Side-chain recognition between a minibinder and pyridoxamine 5'-phosphate oxidase

Target, pyridoxamine 5'-phosphate oxidase: MCPAHGPGPDLAALVGRRLTGVVASWYSHEGERAADPVVVWLRDDRGGCTFVATGSDWCLIVADDRPHADVDLGEWGRLDVRDAPHDTPFAPHLGHPVLAAREEHTPLTGRTALELDFPTGTVRCESWDGDLRLTGTGTPR

Starting minibinder, 63 residues: SPRLAIVTFALEVIKDSKHPQEIIKEIGKFFEENPEYLKDPEKMRELLKEFKEYAKKYDKENQ

Here is the predicted structure of the unmutated complex.
């Protein structure tokens, strides 16, 4: 559970849903885009949309939420929200069901990781010093 | 990165703000003066509450 954001959806409810799309939010500053997204949204075959991001308190936020619009942060840069079917470790798992879901927690932070198993491999979403880190073991398609 | 941490915080604060550019400026100034807090998640939770209240007050006073 995240102290500032709550528990998010029941992980059991994710099992059986097919991943149908991925949307990502990308941070840029002075024309330089970060290599990793700051948010991902996982669309499924039941009309659901699962938000995954780190919070400012380093907790990994998992919520039922929709993509937001692009954000102009002025001197601090911008966030661009785009469909990202090929640009994250979720790419090999499009069209495949979630077979299992697991979370990790610490007492001080709350949720620090979410792992999703697909027939094609696993994606680990984690808060790494407050940054979203996505790593995968998926089989190439 | 310190900049991305500030951005993450700003997004949580400005979610419902009617004056997001002004709130972003104040957040930026605060963390330029107090960068050590970016590595203190418990302090960041306290600051999040404080800046959300500030943003609401700002909206009320600048309708």
């Amino acid at each position: 559970m995240c102290p500032a954001h709550g528990p998010g959806p029941d992980l059991a409810a994710l099992v059986g849903r097919r991943l149908t799309g991925v949307v990502a939010s990308w941070y840029s500053h002075e024309g330089e885009r970060a290599a990793d997204p700051v948010v991902v949204w996982l669309r499924d075959d039941r009309g659901g949309c699962t938000f995954v991001a780190t919070g400012s308190d380093w907790c990994l936020i998992v919520a039922d939420d929709r993509p937001h619009a692009d954000v102009d942060l002025g001197e601090w840069g911008r966030l661009d929200v785009r469909d990202a079917p090929h640009d994250t470790p979720f790419a090999p798992h499009l069209g495949h069901p979630v077979l299992a879901a697991r979370e990790e927690h610490t007492p001080l932070t709350g949720r620090t990781a979410l792992e999703l198993d697909f027939p094609t491999g696993t994606v680990r979403c984690e808060s790494w010093d407050g940054d979203l880190r996505l790593t995968g073991t998926g089989t190439p398609r | 990165s310190p900049r991305l941490a500030i951005v993450t915080f700003a997004l949580e604060v400005i979610k419902d703000s009617k004056h997001p550019q002004e709130i972003i400026k104040e957040i930026g100034k605060f963390f330029e003066e107090n960068p050590e807090y970016l590595k203190d998640p418990e302090k960041m939770r306290e600051l999040l509450k404080e800046f959300k209240e500030y943003a609401k007050k700002y909206d009320k006073e600048n309708q």

The site combined a largely nonpolar patch of target strand residues (Tyr27, Leu73, Trp76 and Leu79) with a more polar region around His5, Ser56 and Asp57. The binder's helix 1 spanned both, while helix 2 met the nonpolar patch and helix 4 lay against target residues 56 to 58.

All structures and binding outcomes described here were predicted by computation, and none was measured. Each mutant was compared with the template, the best design up to that point, and its mutations were carried forward only if predicted affinity increased.

1. K15E + G28A left predicted affinity about the same. In helix 1, the binder's Lys15 had only grazed target Asp65, and glutamate found no lasting partner. In helix 2, the methyl group added at position 28 rested on target Trp76, but binder Ile24 lost contact with target Leu73, so the packing changes may have cancelled.

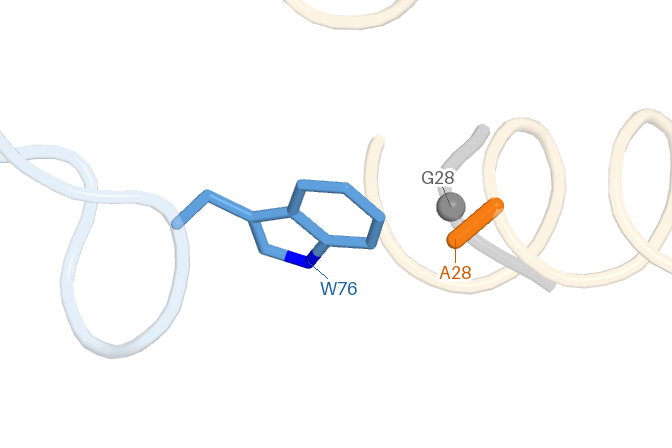
G28A beside target Trp76, with the old residue in gray, the new one in orange and the target in blue. Only one of the repeated predictions is pictured each time, with dashes for its possible hydrogen bonds; the text follows the consensus of the predictions, so the two can differ.

2. I24E + L48E decreased predicted affinity. The binder's Ile24 had bridged target Leu73 and Trp76, whereas glutamate reached only Leu73. In helix 4, Glu48 replaced a loosely engaged leucine and hydrogen-bonded to target His5 and Ser56, while binder Glu12 lost its own bonds to Ser56. A charge against the nonpolar patch and competition for the serine were both plausible costs, though neither was isolated.

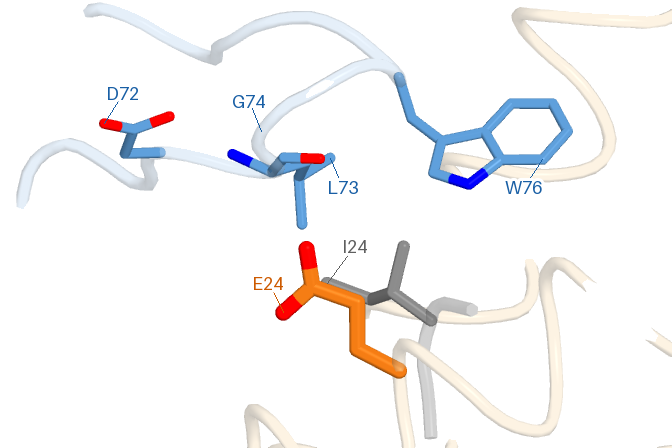
I24E with target Asp72, Leu73, Gly74 and Trp76.

3. With V7I + D59K, predicted affinity was essentially unchanged. Isoleucine at binder position 7 kept valine's contacts with target Tyr27 and Leu73 and extended to Trp76, suggesting room for a slightly larger aliphatic group. Position 59, in helix 4, had no stable target contact with either charge.

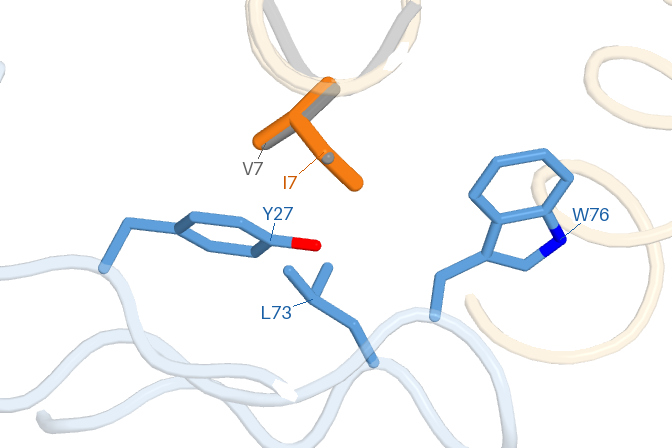
V7I among target Tyr27, Leu73 and Trp76.

4. R45D lowered predicted affinity. From helix 4, the binder's Arg45 had formed a salt bridge with target Asp57, touched Pro3 and hydrogen-bonded to the backbone of Leu108 and Thr109. Aspartate gave up these interactions and put a negative charge near Asp57, so lost contacts and repulsion probably both contributed.

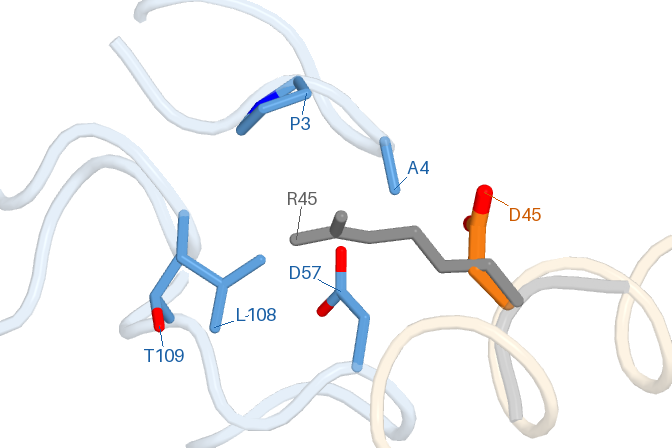
R45D with target Pro3, Asp57, Leu108 and Thr109.

5. F9W produced a large decrease in predicted affinity. Phe9, in the binder's helix 1, had lain against target Ser56. The mutant could not be placed reliably on the target, so its contacts were unknown, and a poor fit of the larger indole ring remained a conjecture.

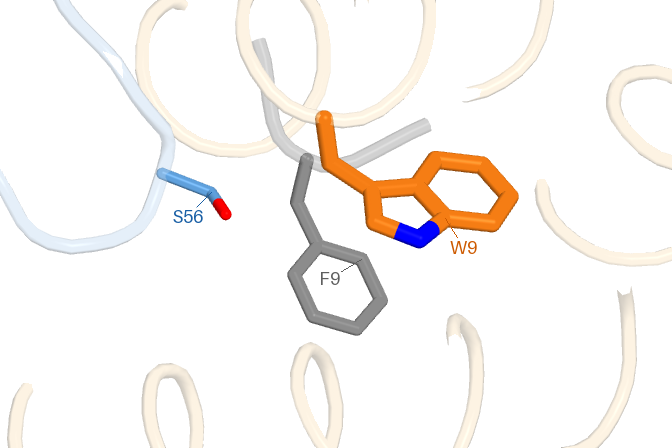
F9W and target Ser56.

6. After F9D, predicted affinity fell. Aspartate hydrogen-bonded to target His5 and Ser56, where phenylalanine had simply touched Ser56. However, binder Thr8 came away from target Gly55 and Ser56, and binder Glu12 lost its bond to His5. The new bonds may not have repaid those losses and the cost of stripping water from a carboxylate.

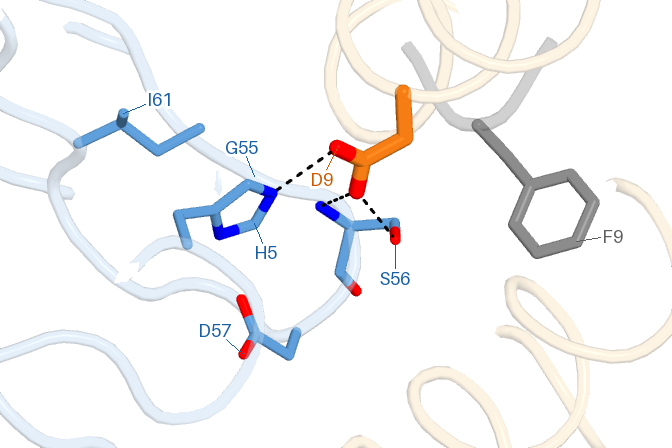
F9D near target His5, Gly55 and Ser56.

7. E12L made no appreciable difference to predicted affinity. Glu12, in the binder's helix 1, had hydrogen-bonded to target His5 and Ser56, while leucine instead lay against Gly55, Ser56 and Ile61. Neighboring contacts also shifted, but nonpolar packing seemed able to stand in for hydrogen bonding here.

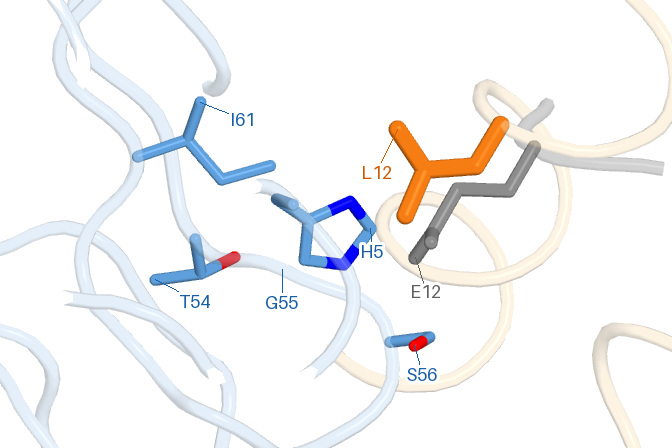
E12L with target His5, Gly55, Ser56 and Ile61.

8. K39F was neutral for predicted affinity. Lys39, in the binder's helix 3, had only brushed target Trp58, and phenylalanine made no persistent contact. A nearby tryptophan was apparently not enough to give the new ring a packing partner.

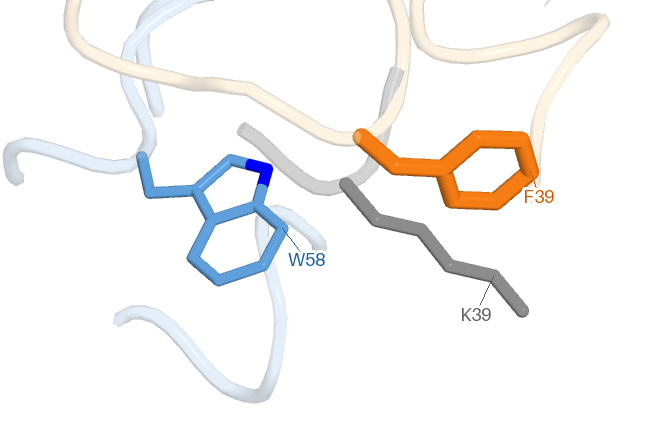
K39F and target Trp58.

9. Following L38V, predicted affinity held steady. Both leucine and the shorter valine at this helix 3 position made only glancing contact with target Trp58, so there was probably little to lose. Small rearrangements over the nonpolar patch had no evident net effect.

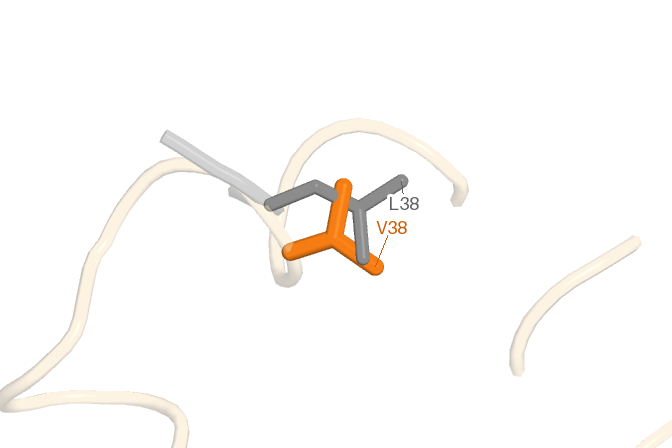
L38V, with no target residue near enough to be shown.

10. L48Y left predicted affinity much as it was. The binder's Leu48 had skimmed target Ala4 and Ser56, and tyrosine settled more firmly on Ala4. Helix 1 meanwhile gained some contacts and shed others, consistent with packing being redistributed without overall benefit.

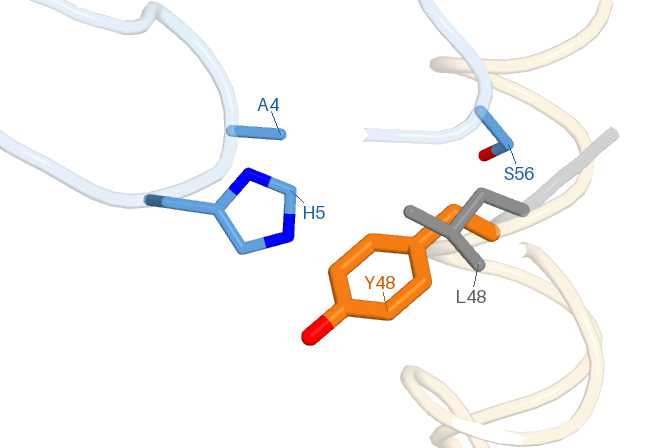
L48Y beside target Ala4, His5 and Ser56.

11. For K15Y, predicted affinity roughly matched the template's. Tyrosine hydrogen-bonded to target Asp65, which lysine had scarcely reached, but binder Thr8 and Leu11 lost contact with target Ser56 and Val71, respectively. A peripheral hydrogen bond competes with water and may have been worth little.

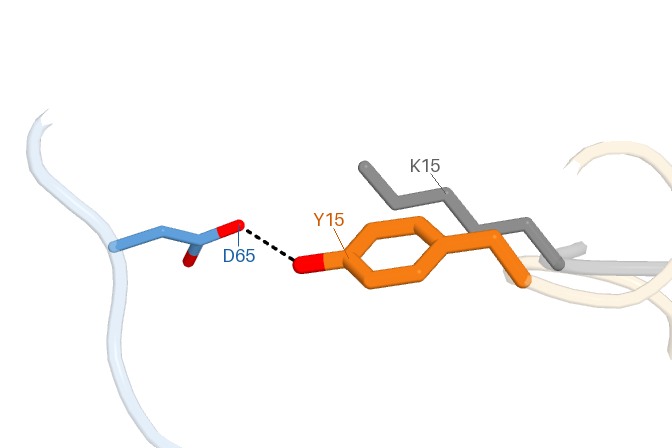
K15Y and target Asp65.

12. I24W + P41R brought a decrease in predicted affinity. Tryptophan at binder position 24 kept the contact with target Leu73 but lost Trp76. In helix 4, arginine retained proline's contacts with target Asp57 and Trp58, touched Leu108 and hydrogen-bonded to Thr109. Excess bulk at 24 or removal of the rigid proline could have outweighed these additions.

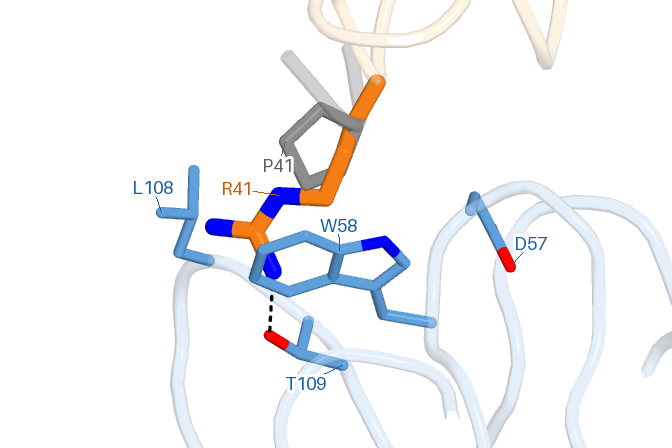
P41R with target Asp57, Trp58, Leu108 and Thr109.

13. S1E had little effect on predicted affinity. The binder's first residue had made a backbone hydrogen bond to target Asp131, and glutamate hardly met that residue. Chain ends are often mobile, which may explain why the bond was dispensable.

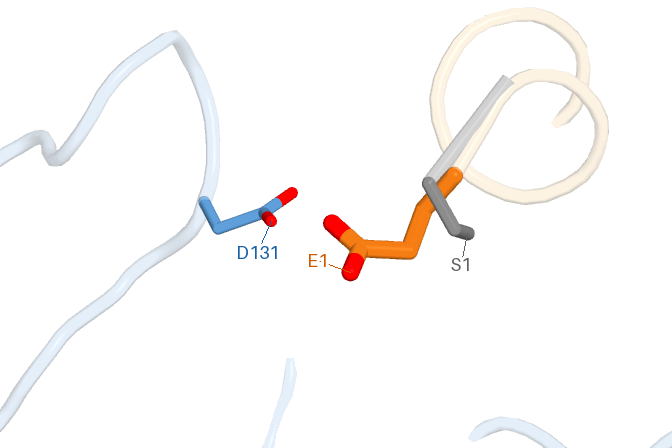
S1E beside target Asp131.

14. With E12Y + I24Y, predicted affinity decreased. Binder Tyr12 exchanged glutamate's hydrogen bonds for one to the backbone of target Thr54 and spread over His5, Gly55, Ser56 and Ile61. Binder Tyr24 still touched target Leu73 and Trp76, but binder Arg3 and Ile6 both came off Trp76. The ring at 24 may have disturbed that packing, although the pair did not separate the two effects.

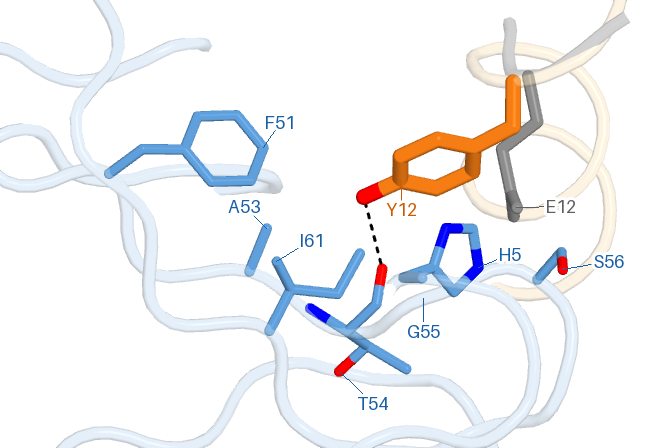
E12Y among target His5, Thr54, Gly55, Ser56 and Ile61.

15. A10M increased predicted affinity, and the mutant became the template. Ala10, in the binder's helix 1, had made no stable contact, whereas methionine reached target Trp76 as binder Ile24 withdrew from it. The long, flexible thioether side chain suits aromatic surfaces and probably filled space that alanine had left empty.

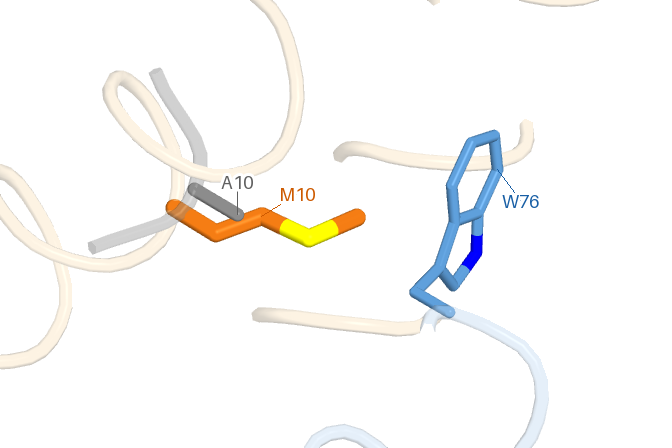
A10M and target Trp76.

16. V7Y + G28I sharply decreased predicted affinity. Tyrosine at binder position 7 kept target Tyr27 but lost Leu73. Isoleucine at 28 pressed on target Trp76, which glycine had hardly approached, and binder Met10 lost its contact with that ring. Either enlargement, or both, may have crowded the nonpolar patch.

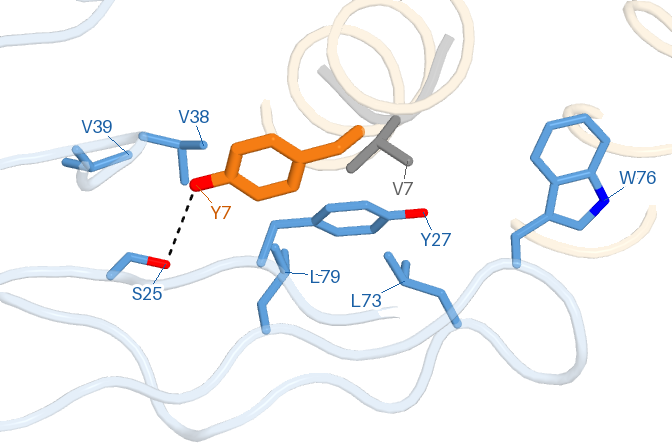
V7Y with target Tyr27, Leu73, Trp76 and Leu79.

17. A5T raised predicted affinity and joined A10M in the template. Ala5, in the binder's helix 1, had lightly touched target Ser56, while threonine supplied a hydroxyl group and hydrogen-bonded to Trp58. Binder Arg3 also gained bonds to target Tyr27 and Trp76, although binder Thr8 and Pro41 lost packing. The benefit may have come from the new bond or from a small resettling of the helix.

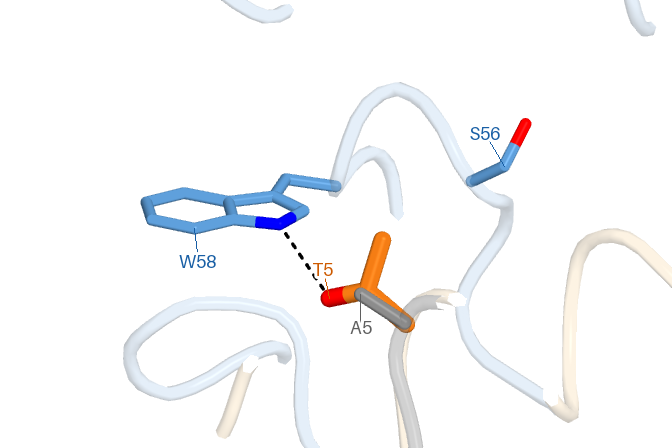
A5T near target Ser56 and Trp58.

18. On introducing I24F, predicted affinity dropped steeply. The binder's Ile24 had rested on target Leu73, but phenylalanine held no steady contact. Binder Arg3 also lost its bonds to target Tyr27 and Trp76, and binder Phe31 left Trp76. As the only mutation at 24 tested alone, it suggested that shape mattered there, and that hydrophobicity was not sufficient.

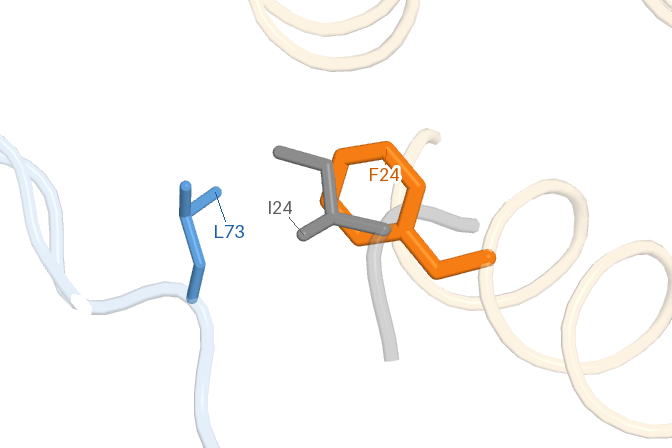
I24F and target Leu73.

19. E12Y + R45L gave an increase in predicted affinity, and both mutations were kept. Binder Tyr12 traded glutamate's bonds to target Ser56 for packing against His5 and Ile61 and a bond to the Thr54 backbone. Binder Arg45 had no lasting contact in this template, so leucine could lie against target Asp57 without sacrificing a salt bridge. Binder Pro41 and Met44 gained packing, while Thr5 lost its hydrogen bond and Phe9 its contact. Neither mutation was tried alone, so the credit belonged to the pair.

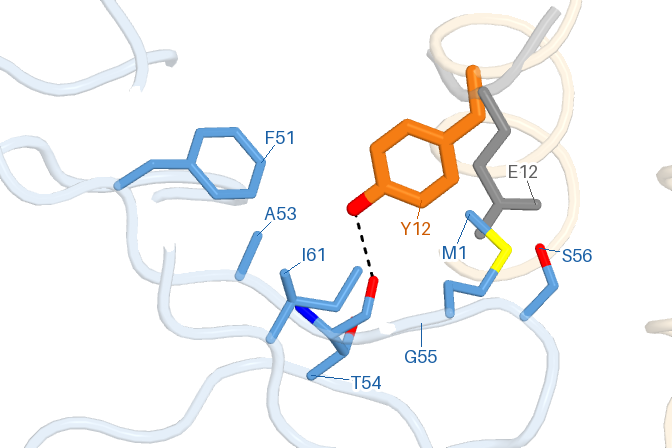
E12Y with target Thr54, Gly55, Ser56 and Ile61.

The best design was mutant 19, carrying A5T + A10M + E12Y + R45L. Its predicted affinity was far above that of the starting minibinder, and its interface was modelled with confidence.

Final sequence: SPRLTIVTFMLYVIKDSKHPQEIIKEIGKFFEENPEYLKDPEKMLELLKEFKEYAKKYDKENQ

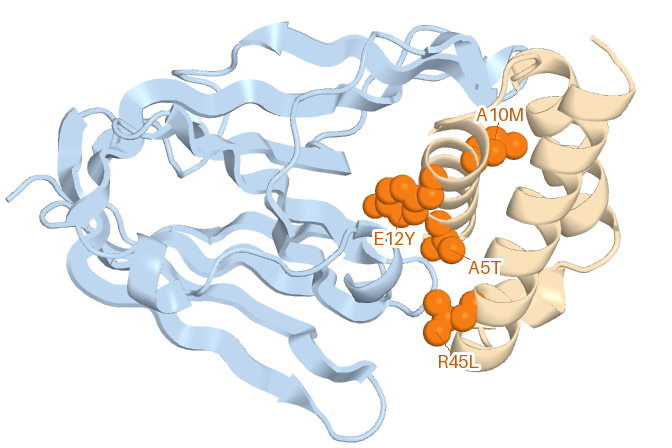
The final complex, with the target in pale blue, the binder in pale orange and the side chains that differ from the start as orange spheres.

The predictions favored an interface carried mainly by helix 1. Binder Arg3, Leu4, Ile6, Val7, Met10 and Leu11 covered the target patch of Tyr27, Leu73, Trp76 and Leu79, supported by Ile24 from helix 2. The preferred side chains were long, flexible and nonpolar at 10, and compact and aliphatic at 7 and 24. Toward the polar region, the models favored threonine at binder position 5, phenylalanine at 9, and tyrosine at 12 together with leucine at 45, although the final contacts did not explain the preferences at 5 and 9.

The predictions disfavored tryptophan or aspartate at binder position 9, aspartate at 45 facing target Asp57, and the combination of tyrosine at 7 with isoleucine at 28. Every mutant with an aromatic or acidic residue at 24 also lost predicted affinity, while the mutations tried at 1, 15, 38, 39 and 59 made little difference. Added contacts alone were a poor guide, since they often came at the expense of a neighbor's.